# Tuning a minibinder against D-alanyl-D-alanine dipeptidase

The target is D-alanyl-D-alanine dipeptidase, a bacterial enzyme that cleaves the D-Ala-D-Ala dipeptide. The site in question combines one face of a helix with a neighboring helical segment and the strands and loops around them.

Target sequence: MTNIIFEQIPIQENGEPLLCLAELGFILEPAYFNMGLSDDPNLYAREGVVKKLIQISNRLGEYRFKIWDPWRSREVQNNIYQKYWSELSTEHPEWDEDQLKDEVGKFVTVPDNPERVPPHATGGSVDLTLVDLDGNELDMGTCFDHFGAEAATLYYEEDGRDIAIRDNRRLLRQAMESAGFRSDEDEWWHFDYGNQLWAAQFGHDFAIYGEK

Starting binder, 72 residues: MSIYELDKKIAKAKNKEELIEVFKEIDEFPDEVKELLKKLGVDLSVPVEDLSVEELDAIKRALEIYFNKINN

The predicted pose of the binder on its target:
Amino acid sequence: MTNIIFEQIPIQENGEPLLCLAELGFILEPAYFNMGLSDDPNLYAREGVVKKLIQISNRLGEYRFKIWDPWRSREVQNNIYQKYWSELSTEHPEWDEDQLKDEVGKFVTVPDNPERVPPHATGGSVDLTLVDLDGNELDMGTCFDHFGAEAATLYYEEDGRDIAIRDNRRLLRQAMESAGFRSDEDEWWHFDYGNQLWAAQFGHDFAIYGEK
Amino acid sequence: MSIYELDKKIAKAKNKEELIEVFKEIDEFPDEVKELLKKLGVDLSVPVEDLSVEELDAIKRALEIYFNKINN
């Protein structure tokens, strides 16, 4: 029982810079810039995250990373939160605000509490997938940013579900976990290193990445 | 050793020991590679045999980017 509220884990910021991911051999698809939720087409992550992604990518054989969203500012976090709030409230007019907040919170950390650091705002989170040598995404069963039960990382582990999708998700997850990333439960594309989610998962006394 | 031979050796090297063996044969990294490695936080004043596997993989990637540029 080590799943205390991750926001209570102290942060001892180690000072690693955010690095621009351009020209490092990744395929970059700046998802929130393309959606109009960010004004910056560049993607950034903490130095340690970038080095781990390079290490993994050197061993992916015929696959490459496609990276959708690593670091995001709190402003961008708020834009994403408001987009999902609007969409879910429209789809579920029967939900009260508490239920809506809980459901949006599965995918987007609430941005309006200054005492809570959104995981992506640390530069320790990355949303990504695998592509083949032709640049085609492996079939993961959902698109990026899909809201729904099928996005849960272990959804396709259940008997009777698509084995090819299961194996593709396992490939990504195992590759990322081999370098010490935490896999998210609700989003198969989301991984954390160095932030509070990572520290909670692996029992660290403190996170090494705070808000950038 | 030719740039062509170095490129092939780098592509084949997959573990710490193999990377160290290849990198020891390099007298001086190109300036573009040095600049990229500085960005990635790799200190080339450290002997390659003392670098972590993450740092060695960063060197591999920087060299591959460099070779791809000069071959195109």

Every structure and binding effect here is inferred by computation rather than observed. Each candidate is built on the working design, meaning the best one so far, and compared with it. Edits always refer to the binder, which initially meets the target mainly through helices 3 and 4.

## Helices 3 and 4 around target L24 and I54

Candidate 1 is L6K+E35K+L40G+A58I. What it does, basically, is cut predicted binding sharply. Binder L40, on helix 3, originally rests against target I54, which A58 on helix 4 only grazes; the other two positions make no steady contact. The variant cannot be placed reliably. Glycine removes a hydrophobic side chain and tends to loosen helices, so it is a reasonable suspect among the four.

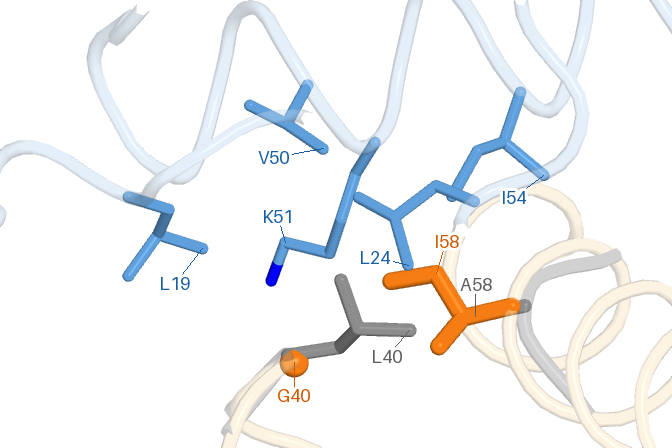
L40G and A58I overlaid on the earlier pose near target L24 and I54, with old side chains in gray, new ones in orange and target residues in blue. Only one of the repeated predictions is pictured each time, with dashes for its possible hydrogen bonds; a bond that most other predictions lack is treated as absent in the text.

Candidate 2, D57R+R61T, is predicted to be very harmful to binding. On helix 4, binder D57 hydrogen bonds to target N58 and forms a salt bridge with R59. Binder R61 lies against target I54 and hydrogen bonds to S57, N58 and the L24 backbone. No convincing pose emerges after the edits, perhaps because the new arginine repels target R59 while threonine lacks the reach for the old contacts.

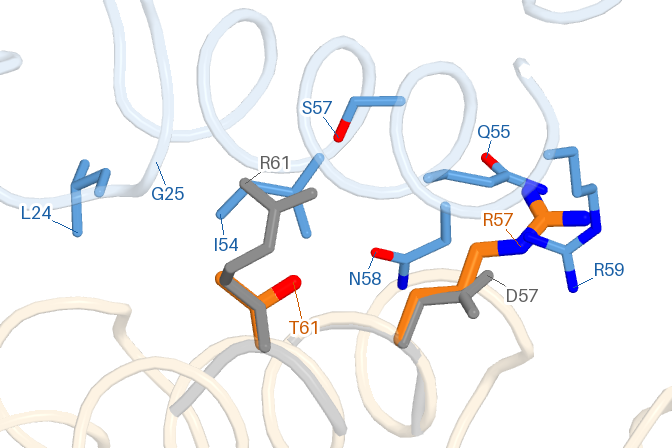
D57R and R61T overlaid on the earlier pose near target I54, S57, N58 and R59.

Against the working design, candidate 3, L40N+K69H, loses heavily on predicted affinity. Its placement is uncertain. Binder K69, on helix 4, only brushes target E23, so the likelier cost is putting polar asparagine where leucine covered target I54.

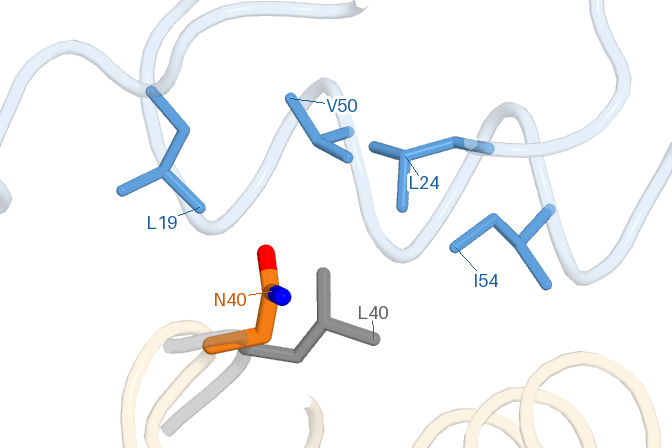
L40N overlaid on the earlier pose near target L19, L24, V50 and I54.

For candidate 4, A11H+K39I+G41N+R61F, predicted affinity rises. Binder F61 gives up arginine's hydrogen bonds and nestles against target F26, I54 and S57. On helix 3, I39 leans on target E23 and L24, where lysine only skimmed L19 and C20. Binder H11 makes no steady contact, and loop residue N41 hardly reaches target E47.

Elsewhere, binder L40 picks up target L24, binder E54 moves its salt bridge from target K52 to K51, and binder D57 loses some packing. Better burial of nonpolar surface is a plausible explanation, though no single edit can take the credit. All four carry forward.

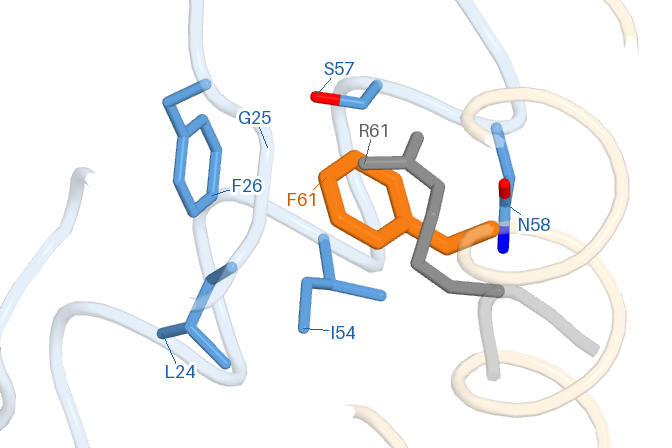
R61F beside target L24, F26, I54, S57 and N58.

With candidate 5's L19M+L36A in place, modelled binding is stronger than for the working design. Binder position 19, on helix 2, has no steady target contact either way. On helix 3, shrinking L36 reduces its packing with target L24 to a light touch, while binder I39 gains target L19. The smaller residue may let the helix settle better. Both edits are kept.

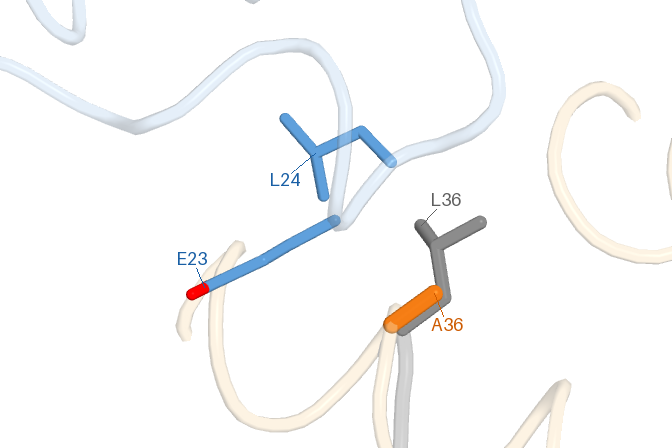
L36A beside target E23 and L24.

## Helix 4 along target K51 to R59

Candidate 6 is E54Y+K60S, both on helix 4, and its basic effect is a large drop in predicted binding. Binder E54 had both packing and a salt bridge with target K51, whereas uncharged tyrosine merely grazes target Q55. Serine keeps little of binder K60's contact with target N58, and binder D57 loses a hydrogen bond there too. A new salt bridge from binder E64 to target R64 apparently cannot compensate.

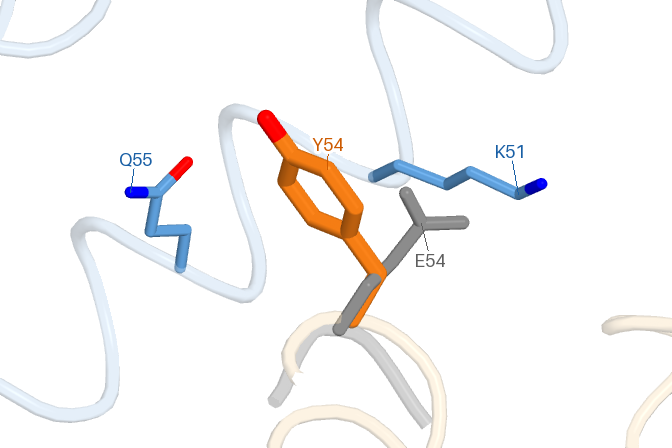
E54Y beside target K51 and Q55.

For binding, candidate 7, S2T+E54D+A58I+F61R, is expected to be very damaging. The complex has no dependable pose. Binder S2 had no steady contact, but the other edits all face the target helix: aspartate shortens the reach toward target K51, isoleucine adds bulk beside target I54, and arginine replaces the ring against target F26. Any of these could contribute.

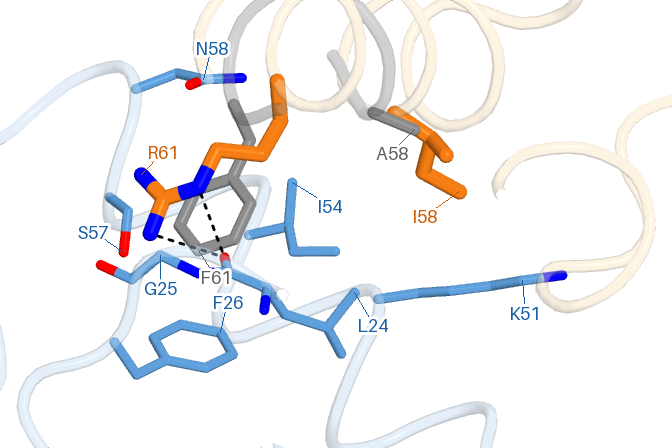
F61R and A58I near target F26, K51, I54 and S57.

Candidate 8, L37A+V53L, beats the working design on predicted affinity. Position 37, on helix 3, has no steady target contact before or after, and L53, on helix 4, only just reaches target R59. Binder K14 recovers the backbone hydrogen bond to target R59 that it had at the start. These contacts don't really explain the gain. Both edits carry forward.

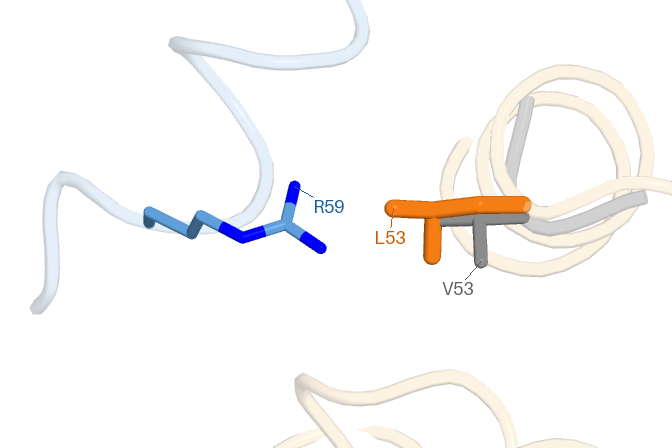
V53L beside target R59.

## The surface around target F26 and N58

For candidate 9, A36T+L40I+N41R+F61V, computed affinity falls steeply. Binder N41, which by now hydrogen bonds to target E47, becomes an arginine that forms a salt bridge there and lies against target P17 and L19. Binder I40 still covers target L24 and I54, and position 36 stays marginal. However, binder V61 keeps only target I54, and binder I39 loses its packing. Those losses seem to outweigh the new charge pair.

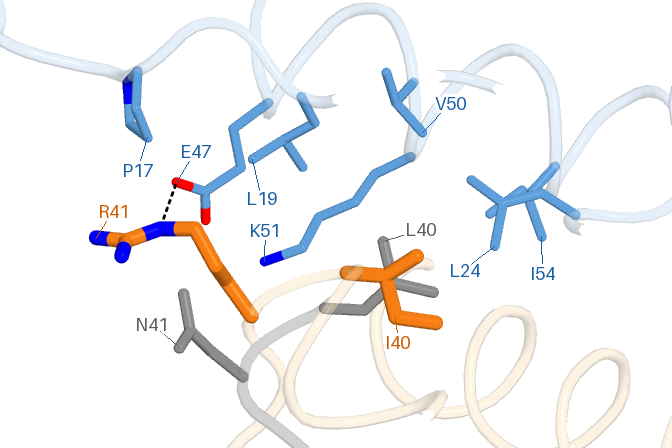
L40I and N41R near target P17, L19, L24, E47 and I54.

With K14W+F61S, candidate 10, predicted binding is much weaker. Tryptophan in the binder's loop loses the backbone hydrogen bond to target R59. Binder S61 hydrogen bonds to target N58 and the I54 backbone but leaves target F26. The pose shifts, pulling binder L40 off target L24 and bringing binder E35 near the equally negative target E23. Hydrogen bonds look like a poor substitute for the ring.

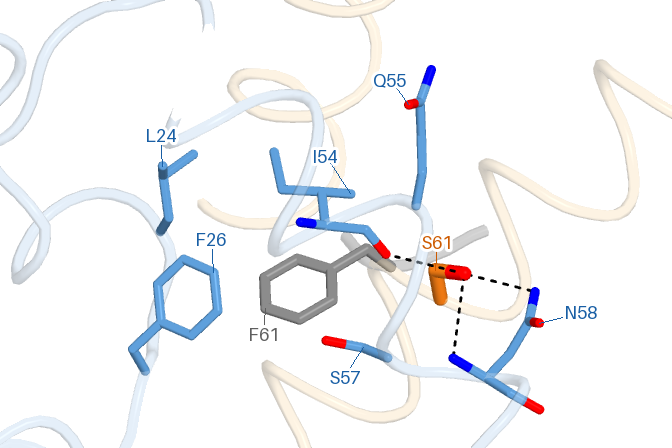
F61S near target F26, I54, S57 and N58.

What candidate 11, K14P+F61R, does is greatly reduce predicted binding. Proline preserves the backbone hydrogen bond to target R59, which points suspicion at position 61. Arginine there again hydrogen bonds to target S57 and the L24 backbone and touches I54, but it misses F26. Binder I39 and K60 also lose contacts, and proline could still be straining the loop.

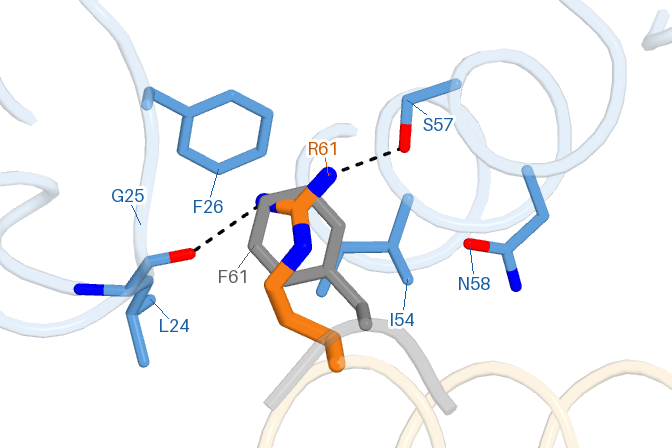
F61R near target L24, G25, F26, I54 and S57.

Candidate 12, L40I+F61L, is computed to be very harmful to binding. Both swaps stay hydrophobic, yet no reliable pose results. Isoleucine kept position 40's packing in candidate 9, so leucine may simply fail to match the flat ring against target F26. A cost from isoleucine's different branching remains possible.

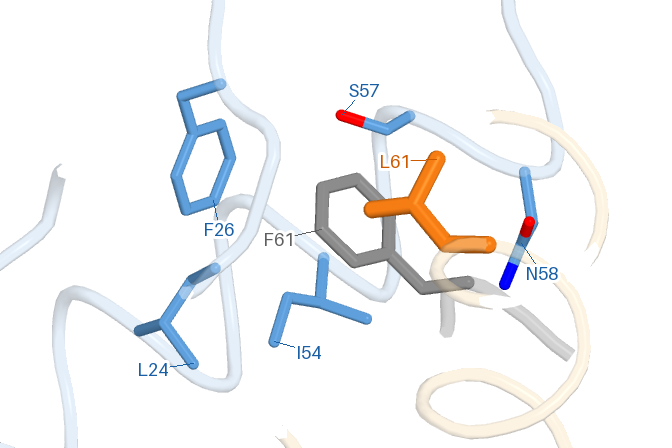
F61L near target L24, F26, I54 and S57.

Against the working design, candidate 13, K60R+F61R, loses by a wide margin on modelled affinity. Binder K60 had been lying along target N58 and hydrogen bonding to its backbone; the variant's contacts are uncertain. Since position 60 keeps its charge, losing the neighboring ring is the more likely problem.

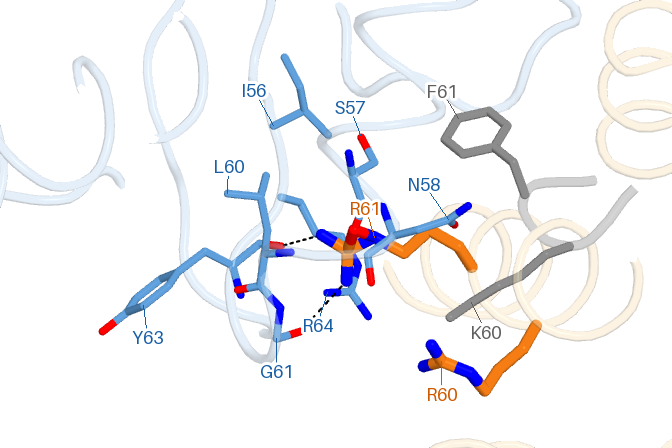
K60R and F61R near target S57, N58, G61 and R64.

## Helix 3 at target L19 to L24, and its helix 4 neighbors

For candidate 14, H11E+I39W+D57T+K60T, expected affinity plunges. The binder cannot be positioned with confidence. H11, on helix 1, only skimmed target G61 and R64. Tryptophan may be too large where binder I39 fits against target L19, E23 and L24, while the threonines remove charged side chains that held target N58 and R59.

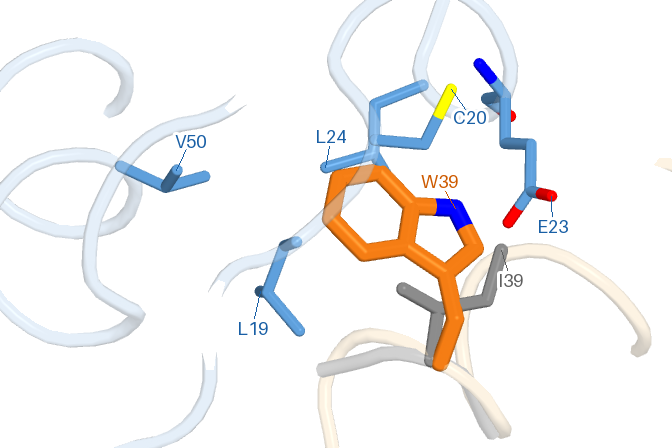
I39W overlaid on the earlier pose near target L19, E23 and L24.

With candidate 15's L40Y+E54N+A58T+I65V in place, predicted binding is far weaker. There is no trustworthy pose to inspect. Tyrosine and threonine may crowd target I54 with polar groups, asparagine cannot form the salt bridge with target K51, and valine shortens a helix 4 side chain that rested on target G25.

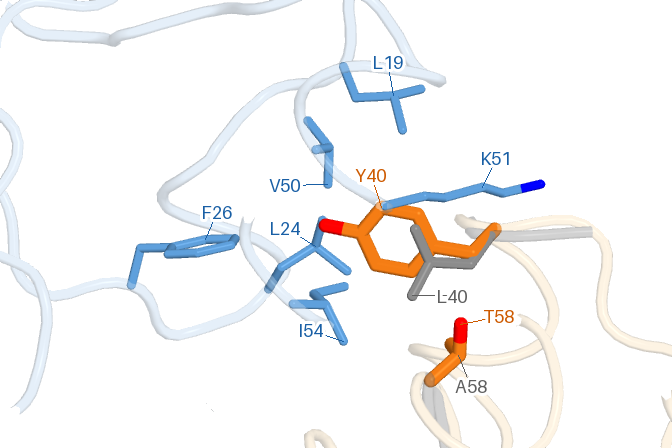
L40Y and A58T overlaid on the earlier pose near target L24, F26, K51 and I54.

Candidate 16 is K60M+F61R, and what it does is slash predicted binding. Its pose is unresolved. Methionine cannot donate lysine's hydrogen bond to the target N58 backbone. F61R has now fared badly with four different sets of companion edits, which strongly implicates it, although it is never tested alone.

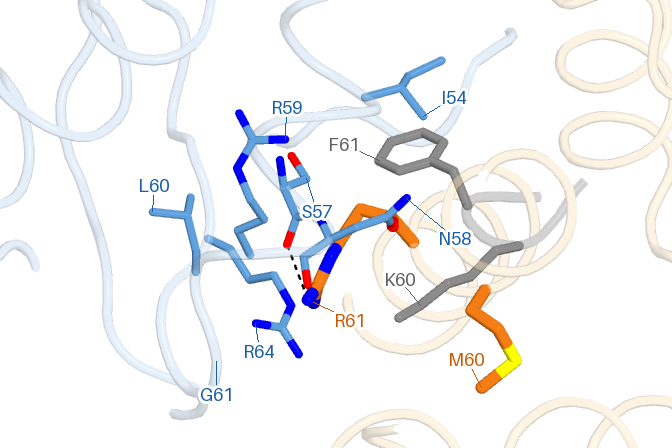
K60M and F61R near target I54, S57, N58 and R59.

Candidate 17, L6K+K14A+I39K+E54D, is predicted to harm binding, though less drastically. Binder position 6 still has no steady contact, and A14 keeps the backbone hydrogen bond to target R59. Binder K39 retains target E23 but loses the nonpolar L19 and L24, while binder D54 scarcely reaches target K51. Lost hydrophobic cover and an acid that is too short could both contribute.

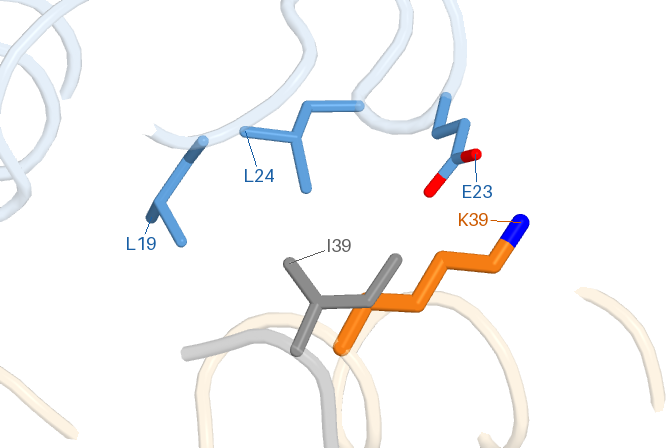
I39K beside target L19, E23 and L24.

## The whole interface

The best design is candidate 8, which carries A11H+L19M+L36A+L37A+K39I+G41N+V53L+R61F. It is predicted to bind far better than the starting design, and its interface is modelled with confidence.

Final sequence: MSIYELDKKIHKAKNKEEMIEVFKEIDEFPDEVKEAAKILNVDLSVPVEDLSLEELDAIKFALEIYFNKINN

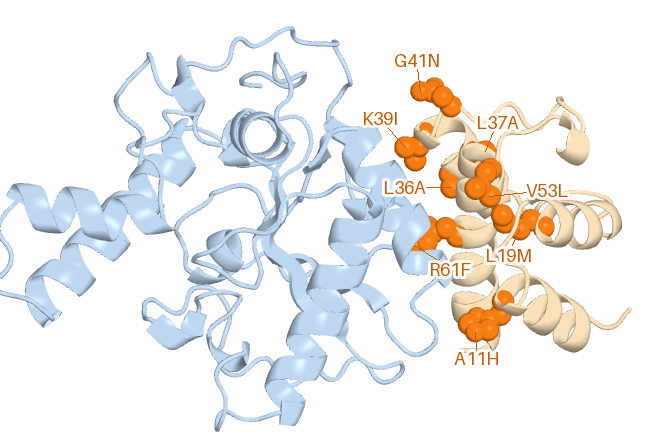
The final complex, with the target in pale blue, the binder in pale orange and side chains that differ from the start as orange spheres.

The predictions favor a closely fitted hydrophobic center: phenylalanine at binder 61 against target F26 and I54, leucine at binder 40 against target L24 and I54, and isoleucine at binder 39 over target L19, E23 and L24. Around it, they favor glutamate at binder 54 for target K51, aspartate at binder 57 for target N58 and R59, and lysine at binder 60 for target N58. Binder K14, N41 and I65 add contacts at the edges.

Because the edits always come in groups, these preferences are inferences. The clearest thing to avoid is replacing binder F61, as variants with arginine, serine, valine or leucine there all fare much worse. The predictions also argue against replacing binder L40, putting lysine or tryptophan at position 39, and shortening or neutralizing the charged side chains that helix 4 presents to the target.